# Reading a minibinder interface on a HEPN domain protein

The surface this binder covers is mostly helical, with exposed leucines and small serines bordered by many acidic side chains. It belongs to a HEPN domain-containing protein from Sedimentibacter, and the binder is a helical miniprotein of 63 residues.

Target sequence: MATYLEIAENEYKFLIETLEIGDYANVAYKSQQASEKYLKHLVEIKGEPSKNVRELLHTHSLQSLYRYLKNTLDIEIELDISELSLLTSLYYDVRYPNINYFIPDKREAMLYIEITKEIRRKVLAIIEE

Starting binder: MDRAELLMRVLERRFRRHARSGPAGRRRAEAFVLEVLEEMAPRVSRSESRRFLRRFARLRAAA

The two are predicted to dock like this:
Amino acid sequence: MATYLEIAENEYKFLIETLEIGDYANVAYKSQQASEKYLKHLVEIKGEPSKNVRELLHTHSLQSLYRYLKNTLDIEIELDISELSLLTSLYYDVRYPNINYFIPDKREAMLYIEITKEIRRKVLAIIEE
Amino acid sequence: MDRAELLMRVLERRFRRHARSGPAGRRRAEAFVLEVLEEMAPRVSRSESRRFLRRFARLRAAA
């Protein structure tokens, strides 16, 4: 069974290539998915087993995962909640093409990659401690 | 372009696109943009936060 980290790294490794071929919708979707899995990995390895944590591991809300890590677990990770809220929204906006479908432009896609890179860097740093 | 300005421009594009989907889509887009601006406020200067709110108010009025 793959870990959340293995899943996140798999989603992450092709982001630049996906950007280069102009598939900005998939950049957006994969950025949200990779970020979600990076944060879930920390929740799983640092959090205590509980119904609350099990329910949290089913969320797509990056801000919910972050608040648990920062406020409940007191993990020293600094992320911008406004950027997490933006990424969270991508799970819904690019998955439902027949309901208010939204394709980001290249500049947006580059922003999503940068946010994901920052999340990855900070998560990996914590794992290596 | 700084990161907060880039985020603001993404929010403006998102609002314009969703506002075209009808009154419910417009209301959802307004709520989302205001939520993100509230979350941005502690991370930018007070004058920059006010400028973003004024920009969105003008966009809402024009749409």

Every structure and binding outcome here is computed, not measured.

The binder's first helix lies along target L86, L111 and E108, while its second covers target I81, S82 and S85. Mutations always refer to the binder. Each mutant is made from, and compared with, the current lead, initially the starting design.

## 1. M1V/R9K/E39Q

Does M1V/R9K/E39Q improve binding to the target?

Prediction: No, binding is on a par. Q39 does what the glutamate does, resting against target I81 and S82 and hydrogen bonding to S85, so its charge seems dispensable. V1 gives up a marginal contact with target R107, and K9 avoids the like-charge approach to it. The starting design remains the lead.

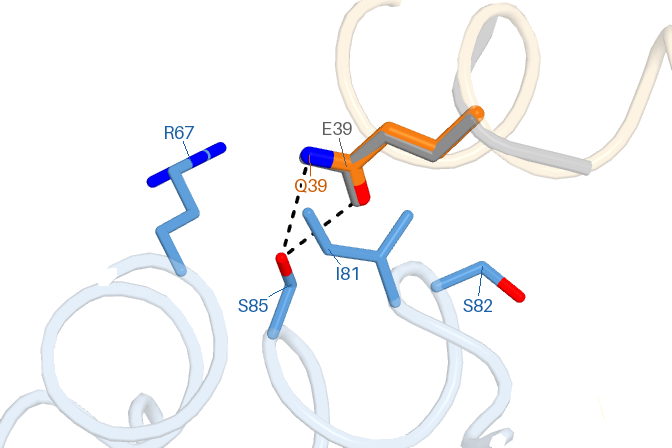
E39Q beside target R67, I81, S82 and S85, with the old side chain gray, the new one orange and target residues blue. In every panel, a dashed line is a polar contact in that particular model; the description keeps to bonds found in a majority of the models.

## 2. L7V

Tighter or looser binding after L7V?

Prediction: Tighter. In the first helix, leucine touches target S82 and L86, whereas valine keeps only L86. A shorter hydrophobic side chain may fit more comfortably, though the contacts alone do not explain the gain. This mutant becomes the current lead.

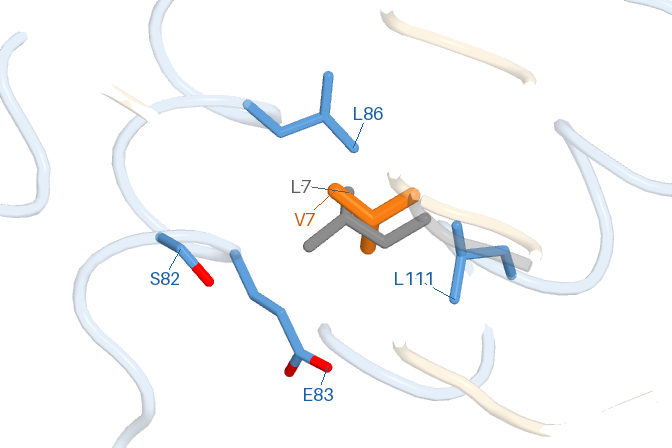
L7V near target S82, E83, L86 and L111.

## 3. M40I

Does M40I make this a weaker binder?

Prediction: Yes, much weaker, and no reliable binding pose emerges. M40, in the second helix, only grazes target S82, too little to explain the loss. Perhaps a branched side chain disturbs packing within the binder.

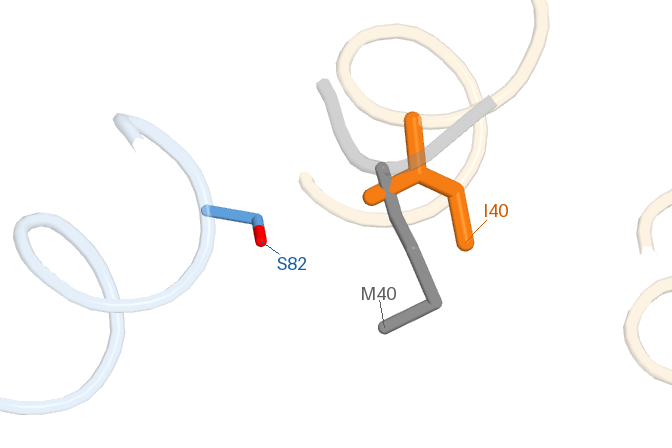
M40I near target S82, with the mutant laid onto the earlier design's pose.

## 4. F32Y/E39S

Does the F32Y/E39S version bind better than the current lead?

Prediction: No, binding declines sharply, and the complex cannot be modelled with confidence. In the lead, F32 lies against target S85 and S89, and E39 hydrogen bonds to S85. The added hydroxyl may crowd the ring's site, or serine may be too short to replace glutamate.

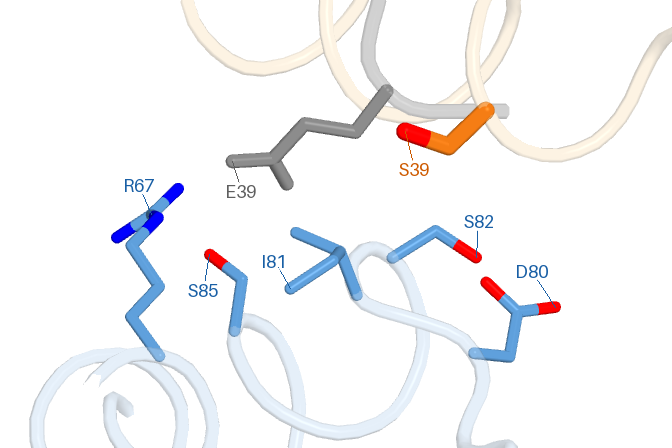
E39S with target R67, D80, I81, S82 and S85.

## 5. R3L/V36Y/E39S

Is binding tighter or looser with R3L/V36Y/E39S?

Prediction: Far looser, with no dependable pose. Leucine cannot form R3's salt bridges to target E83 and E118, and tyrosine adds bulk where V36 meets target S82. E39S appears again, but never alone, so its share is uncertain.

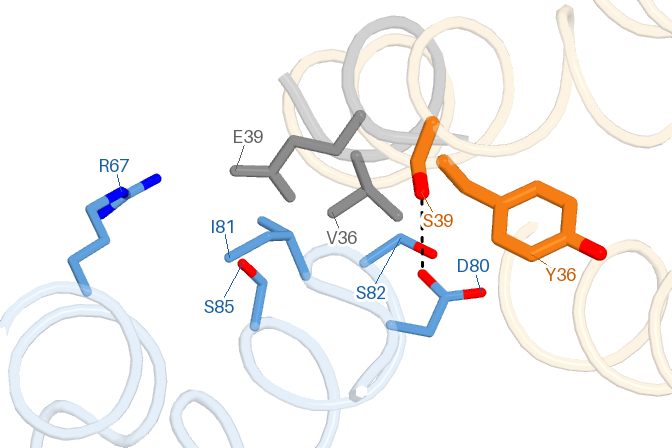
E39S and V36Y near target R67, D80, I81, S82 and S85.

## 6. A4L/R9D/R14Y

Does A4L/R9D/R14Y weaken the binder?

Prediction: Yes, it is weaker. D9 turns repulsion from target R107 into a salt bridge, and L4 makes no lasting contact. Y14, however, only brushes target S89 and D93, where arginine forms a hydrogen bond and a salt bridge respectively. Binder R17 picks up D93, while R13 loses its bond to the target I103 backbone. A new charge pair does not guarantee a net gain.

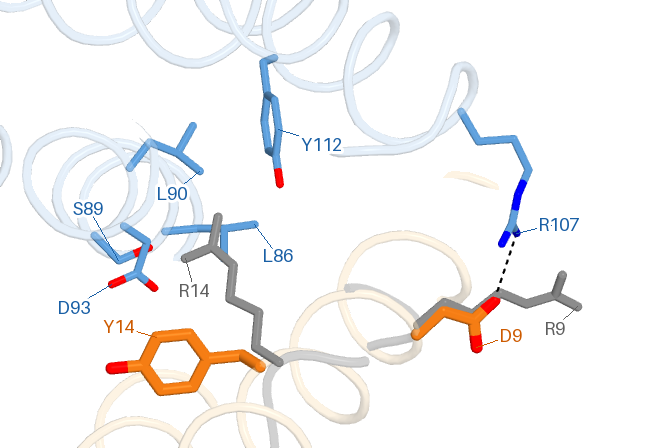
R14Y and R9D among target L86, S89, L90, D93, R107 and Y112.

## 7. R3D/L6P

Is binding improved by R3D/L6P?

Prediction: No, it falls steeply. D3 loses the salt bridges to target E83 and E118, and P6 keeps target L111 but not R107. Binder V7 also leaves target L86. Charge reversal beside an acidic patch and a proline within the helix are both plausible causes.

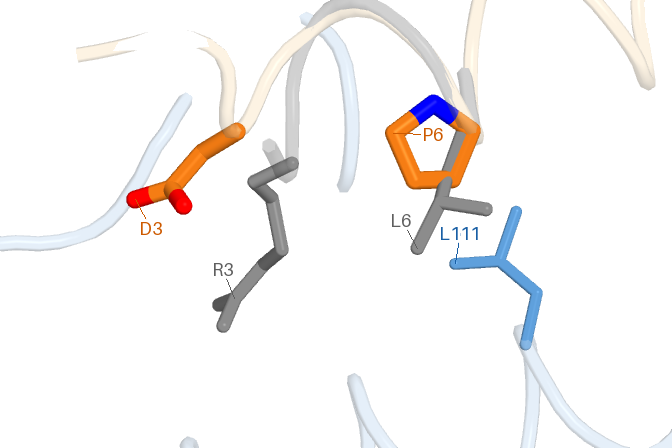
R3D and L6P near target L111, with the old binder laid onto the new pose.

## 8. F32S

Tighter or looser after F32S?

Prediction: Much looser. Serine makes no steady contact where phenylalanine covers target S85 and S89, and binder R13 loses its bond to the target I103 backbone. This single mutation suggests that the large nonpolar ring matters, even against small polar residues.

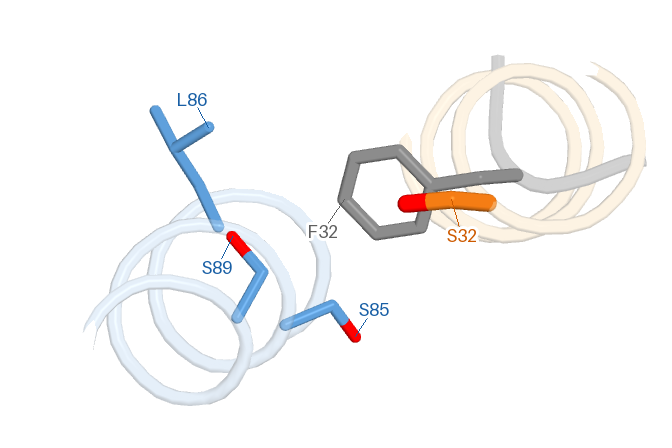
F32S facing target S85, L86 and S89.

## 9. R13Y/M40Q/R43N

Is the R13Y/M40Q/R43N mutant a weaker binder?

Prediction: Yes, weaker. Y13 retains the hydrogen bond to the target I103 backbone but loses the salt bridges to D105 and E108. N43 reduces a salt bridge with target D80 to a hydrogen bond, and Q40 still skims target S82. Lost charge pairing is the likeliest explanation.

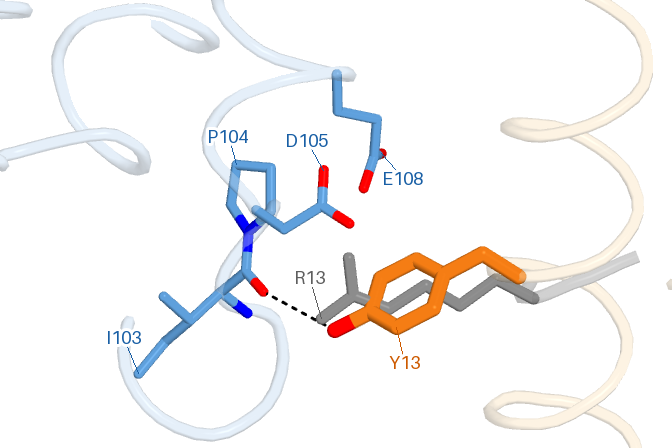
R13Y beside target I103, P104, D105 and E108.

## 10. V10E

Does V10E improve on the current lead?

Prediction: No, binding declines greatly. Like valine, glutamate contacts target L86 and E108, and it adds a hydrogen bond to target Y112. But it places negative charge next to E108 at a partly hydrophobic site, which probably costs more than the new bond returns.

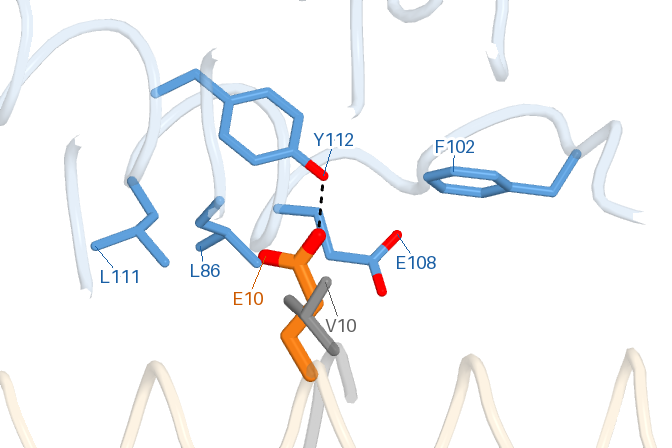
V10E amid target L86, F102, E108, L111 and Y112.

## 11. R3Q/R14E/R17Q

Does R3Q/R14E/R17Q tighten or loosen binding?

Prediction: It loosens it drastically, leaving no trustworthy pose. In the lead, R3 pairs with target E83 and E118, R14 pairs with target D93, and R17 rests on target Y101 and F102. Stripping positive charge from the first helix, and facing D93 with an acid, likely suits this surface poorly.

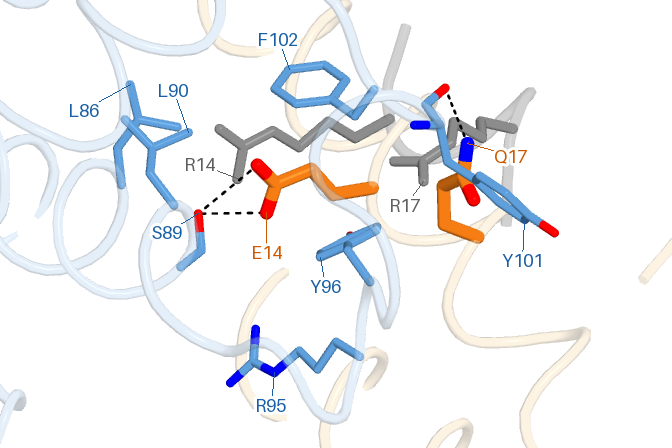
R14E and R17Q with target L86, S89, L90, R95, Y96, Y101 and F102.

## 12. V10A/R14Y/S21L

Does V10A/R14Y/S21L make the binder weaker?

Prediction: Not weaker; stronger, in fact. A10 keeps target L86 while withdrawing from E108, and L21 has no stable contact. Y14 settles against target S89 and D93, while binder R17 forms a salt bridge and H18 a hydrogen bond with D93. R14Y also appears in mutant 6, so its neighbours seem to matter; perhaps the smaller A10 lets the helix seat differently. All three mutations enter the current lead.

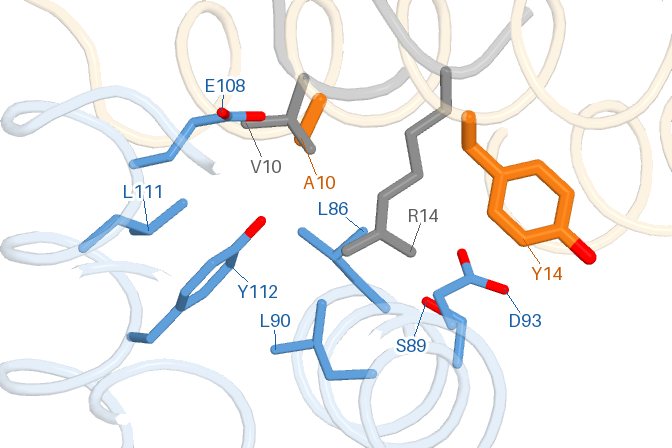
R14Y and V10A against target L86, S89, L90, D93, E108, L111 and Y112.

## 13. V7S/R13Q

Does the V7S/R13Q version bind more strongly?

Prediction: No, binding declines. S7 has only glancing contact with target L86 and L111. Q13 loses the salt bridges to target D105 and E108 and the bond to the I103 backbone. Either the lost hydrophobic contact or the lost charge could be responsible.

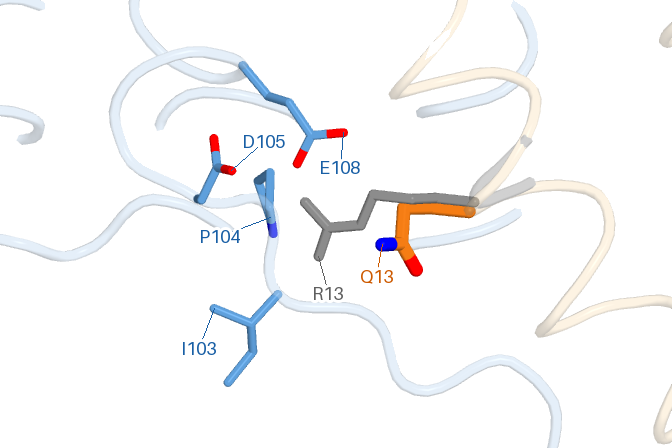
R13Q near target I103, P104, D105 and E108.

## 14. R3M/R13L/R20G

Tighter or looser binding with R3M/R13L/R20G?

Prediction: Far looser, and no convincing pose is found. Neither M3 nor L13 can pair with the target acids that the arginines engage. R20 has no regular target contact, but glycine there may destabilize the helix.

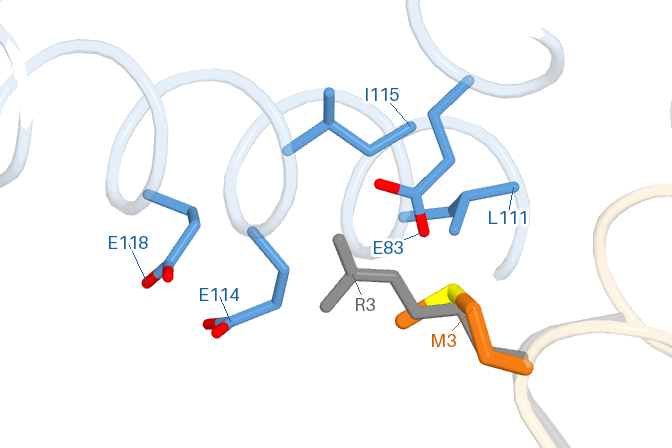
R3M beside target E83, L111, E114, I115 and E118.

## 15. A10E/M40L

Is the binder weaker after A10E/M40L?

Prediction: Yes, much weaker. L40 touches target S82 just as methionine does. E10 again hydrogen bonds to target Y112 while crowding the like-charged E108. Given mutant 10, the glutamate is the likelier cause.

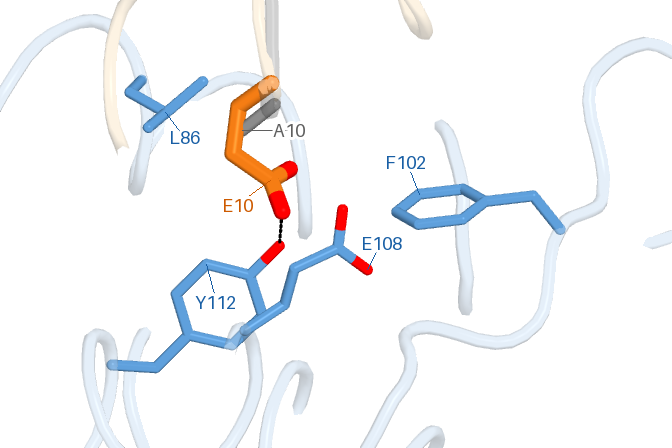
A10E near target L86, F102, E108 and Y112.

## 16. R9K/A10L/R43E

Does R9K/A10L/R43E improve binding?

Prediction: No, binding drops sharply, and the pose is uncertain. R9K is tolerated in mutant 1, which points toward the other mutations. Leucine may overfill the space where A10 meets target L86, and E43 puts an acid where arginine pairs with target D80.

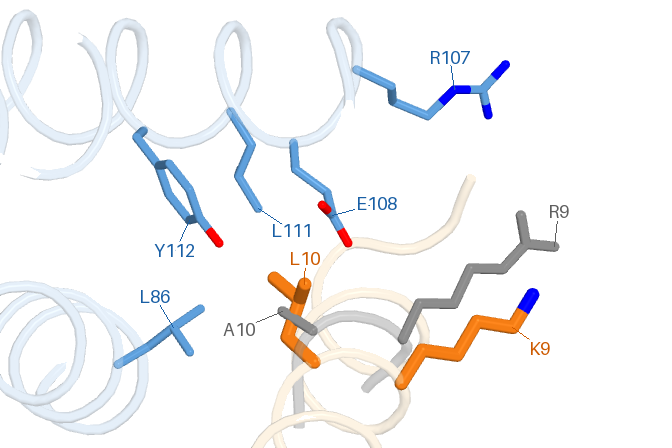
A10L and R9K with target L86, R107, E108, L111 and Y112.

## 17. A4P/R9Y

Tighter or looser after A4P/R9Y?

Prediction: Tighter. Where R9 sits near the like-charged target R107, Y9 lies against target D105, R107 and E108 and hydrogen bonds to D105. P4, near the start of the helix, makes no steady contact. Binder R3 loses its packing on target E83 and L111, though its salt bridges survive. Tyrosine's new contacts plausibly explain the gain, but it is not tested alone. Both mutations join the current lead.

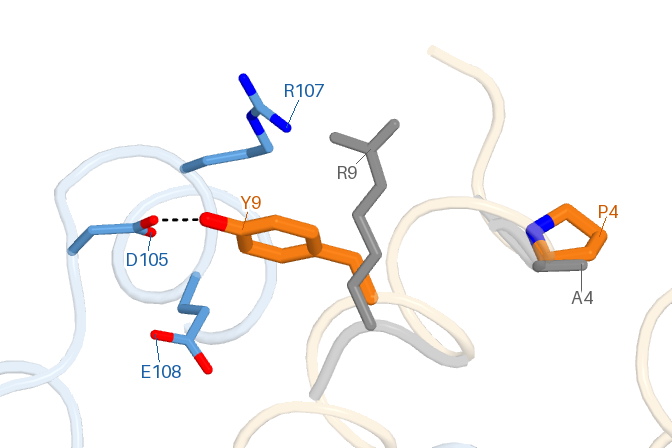
R9Y and A4P, shown with target D105, R107 and E108.

## 18. M8A/A31R

Does M8A/A31R weaken binding?

Prediction: Not weaker, just equivalent. Neither position holds a contact with the target before or after, which fits the lack of effect. The current lead is unchanged.

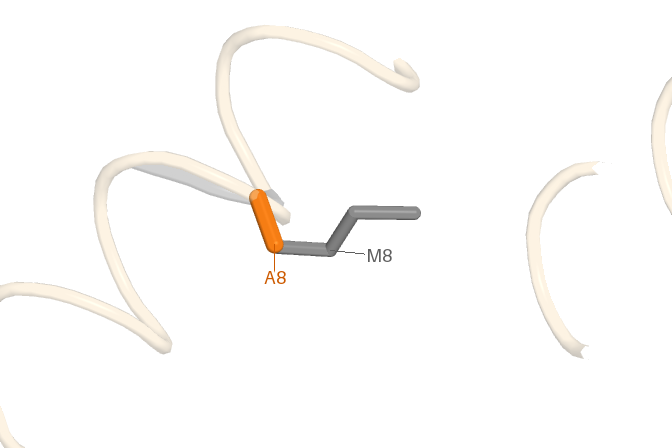
M8A, with no target residue close enough to be drawn.

## What this target wants from a binder

The best design is mutant 17, which carries A4P/L7V/R9Y/V10A/R14Y/S21L and is predicted to bind far better than the start, with a confidently modelled interface.

Final binder: MDRPELVMYALERYFRRHARLGPAGRRRAEAFVLEVLEEMAPRVSRSESRRFLRRFARLRAAA

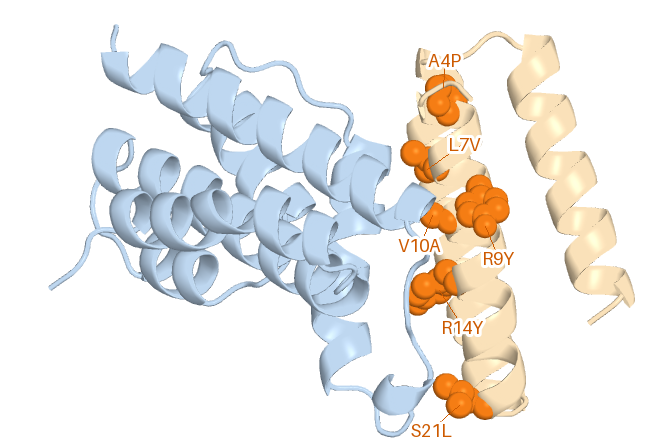
The final complex, with the target pale blue, the binder pale orange and side chains that differ from the start as orange spheres.

The predictions favor compact hydrophobic residues over target L86, namely binder V7 and A10, with L6 against target L111. On the second helix they favor phenylalanine at 32 over target S85 and S89, V36 against target S82, and glutamate or glutamine at 39 to reach target S85.

Around these, they favor arginines facing the target's acids: binder R3 at E83 and E118, R13 at E108, R17 at D93, and R43 at E78 and D80. Beside the positive target R107, tyrosine at binder position 9 appears to suit better than arginine. Tyrosine at 14 is favored only in combination, with binder R17 and H18 engaging target D93.

The clearest changes to avoid, each predicted to be very costly alone, are glutamate at binder position 10, serine at 32 and isoleucine at 40. Combined mutants also argue against replacing R3, R13 or R43, adding bulk at 10 or 36, shortening 39 to serine, or placing proline at 6.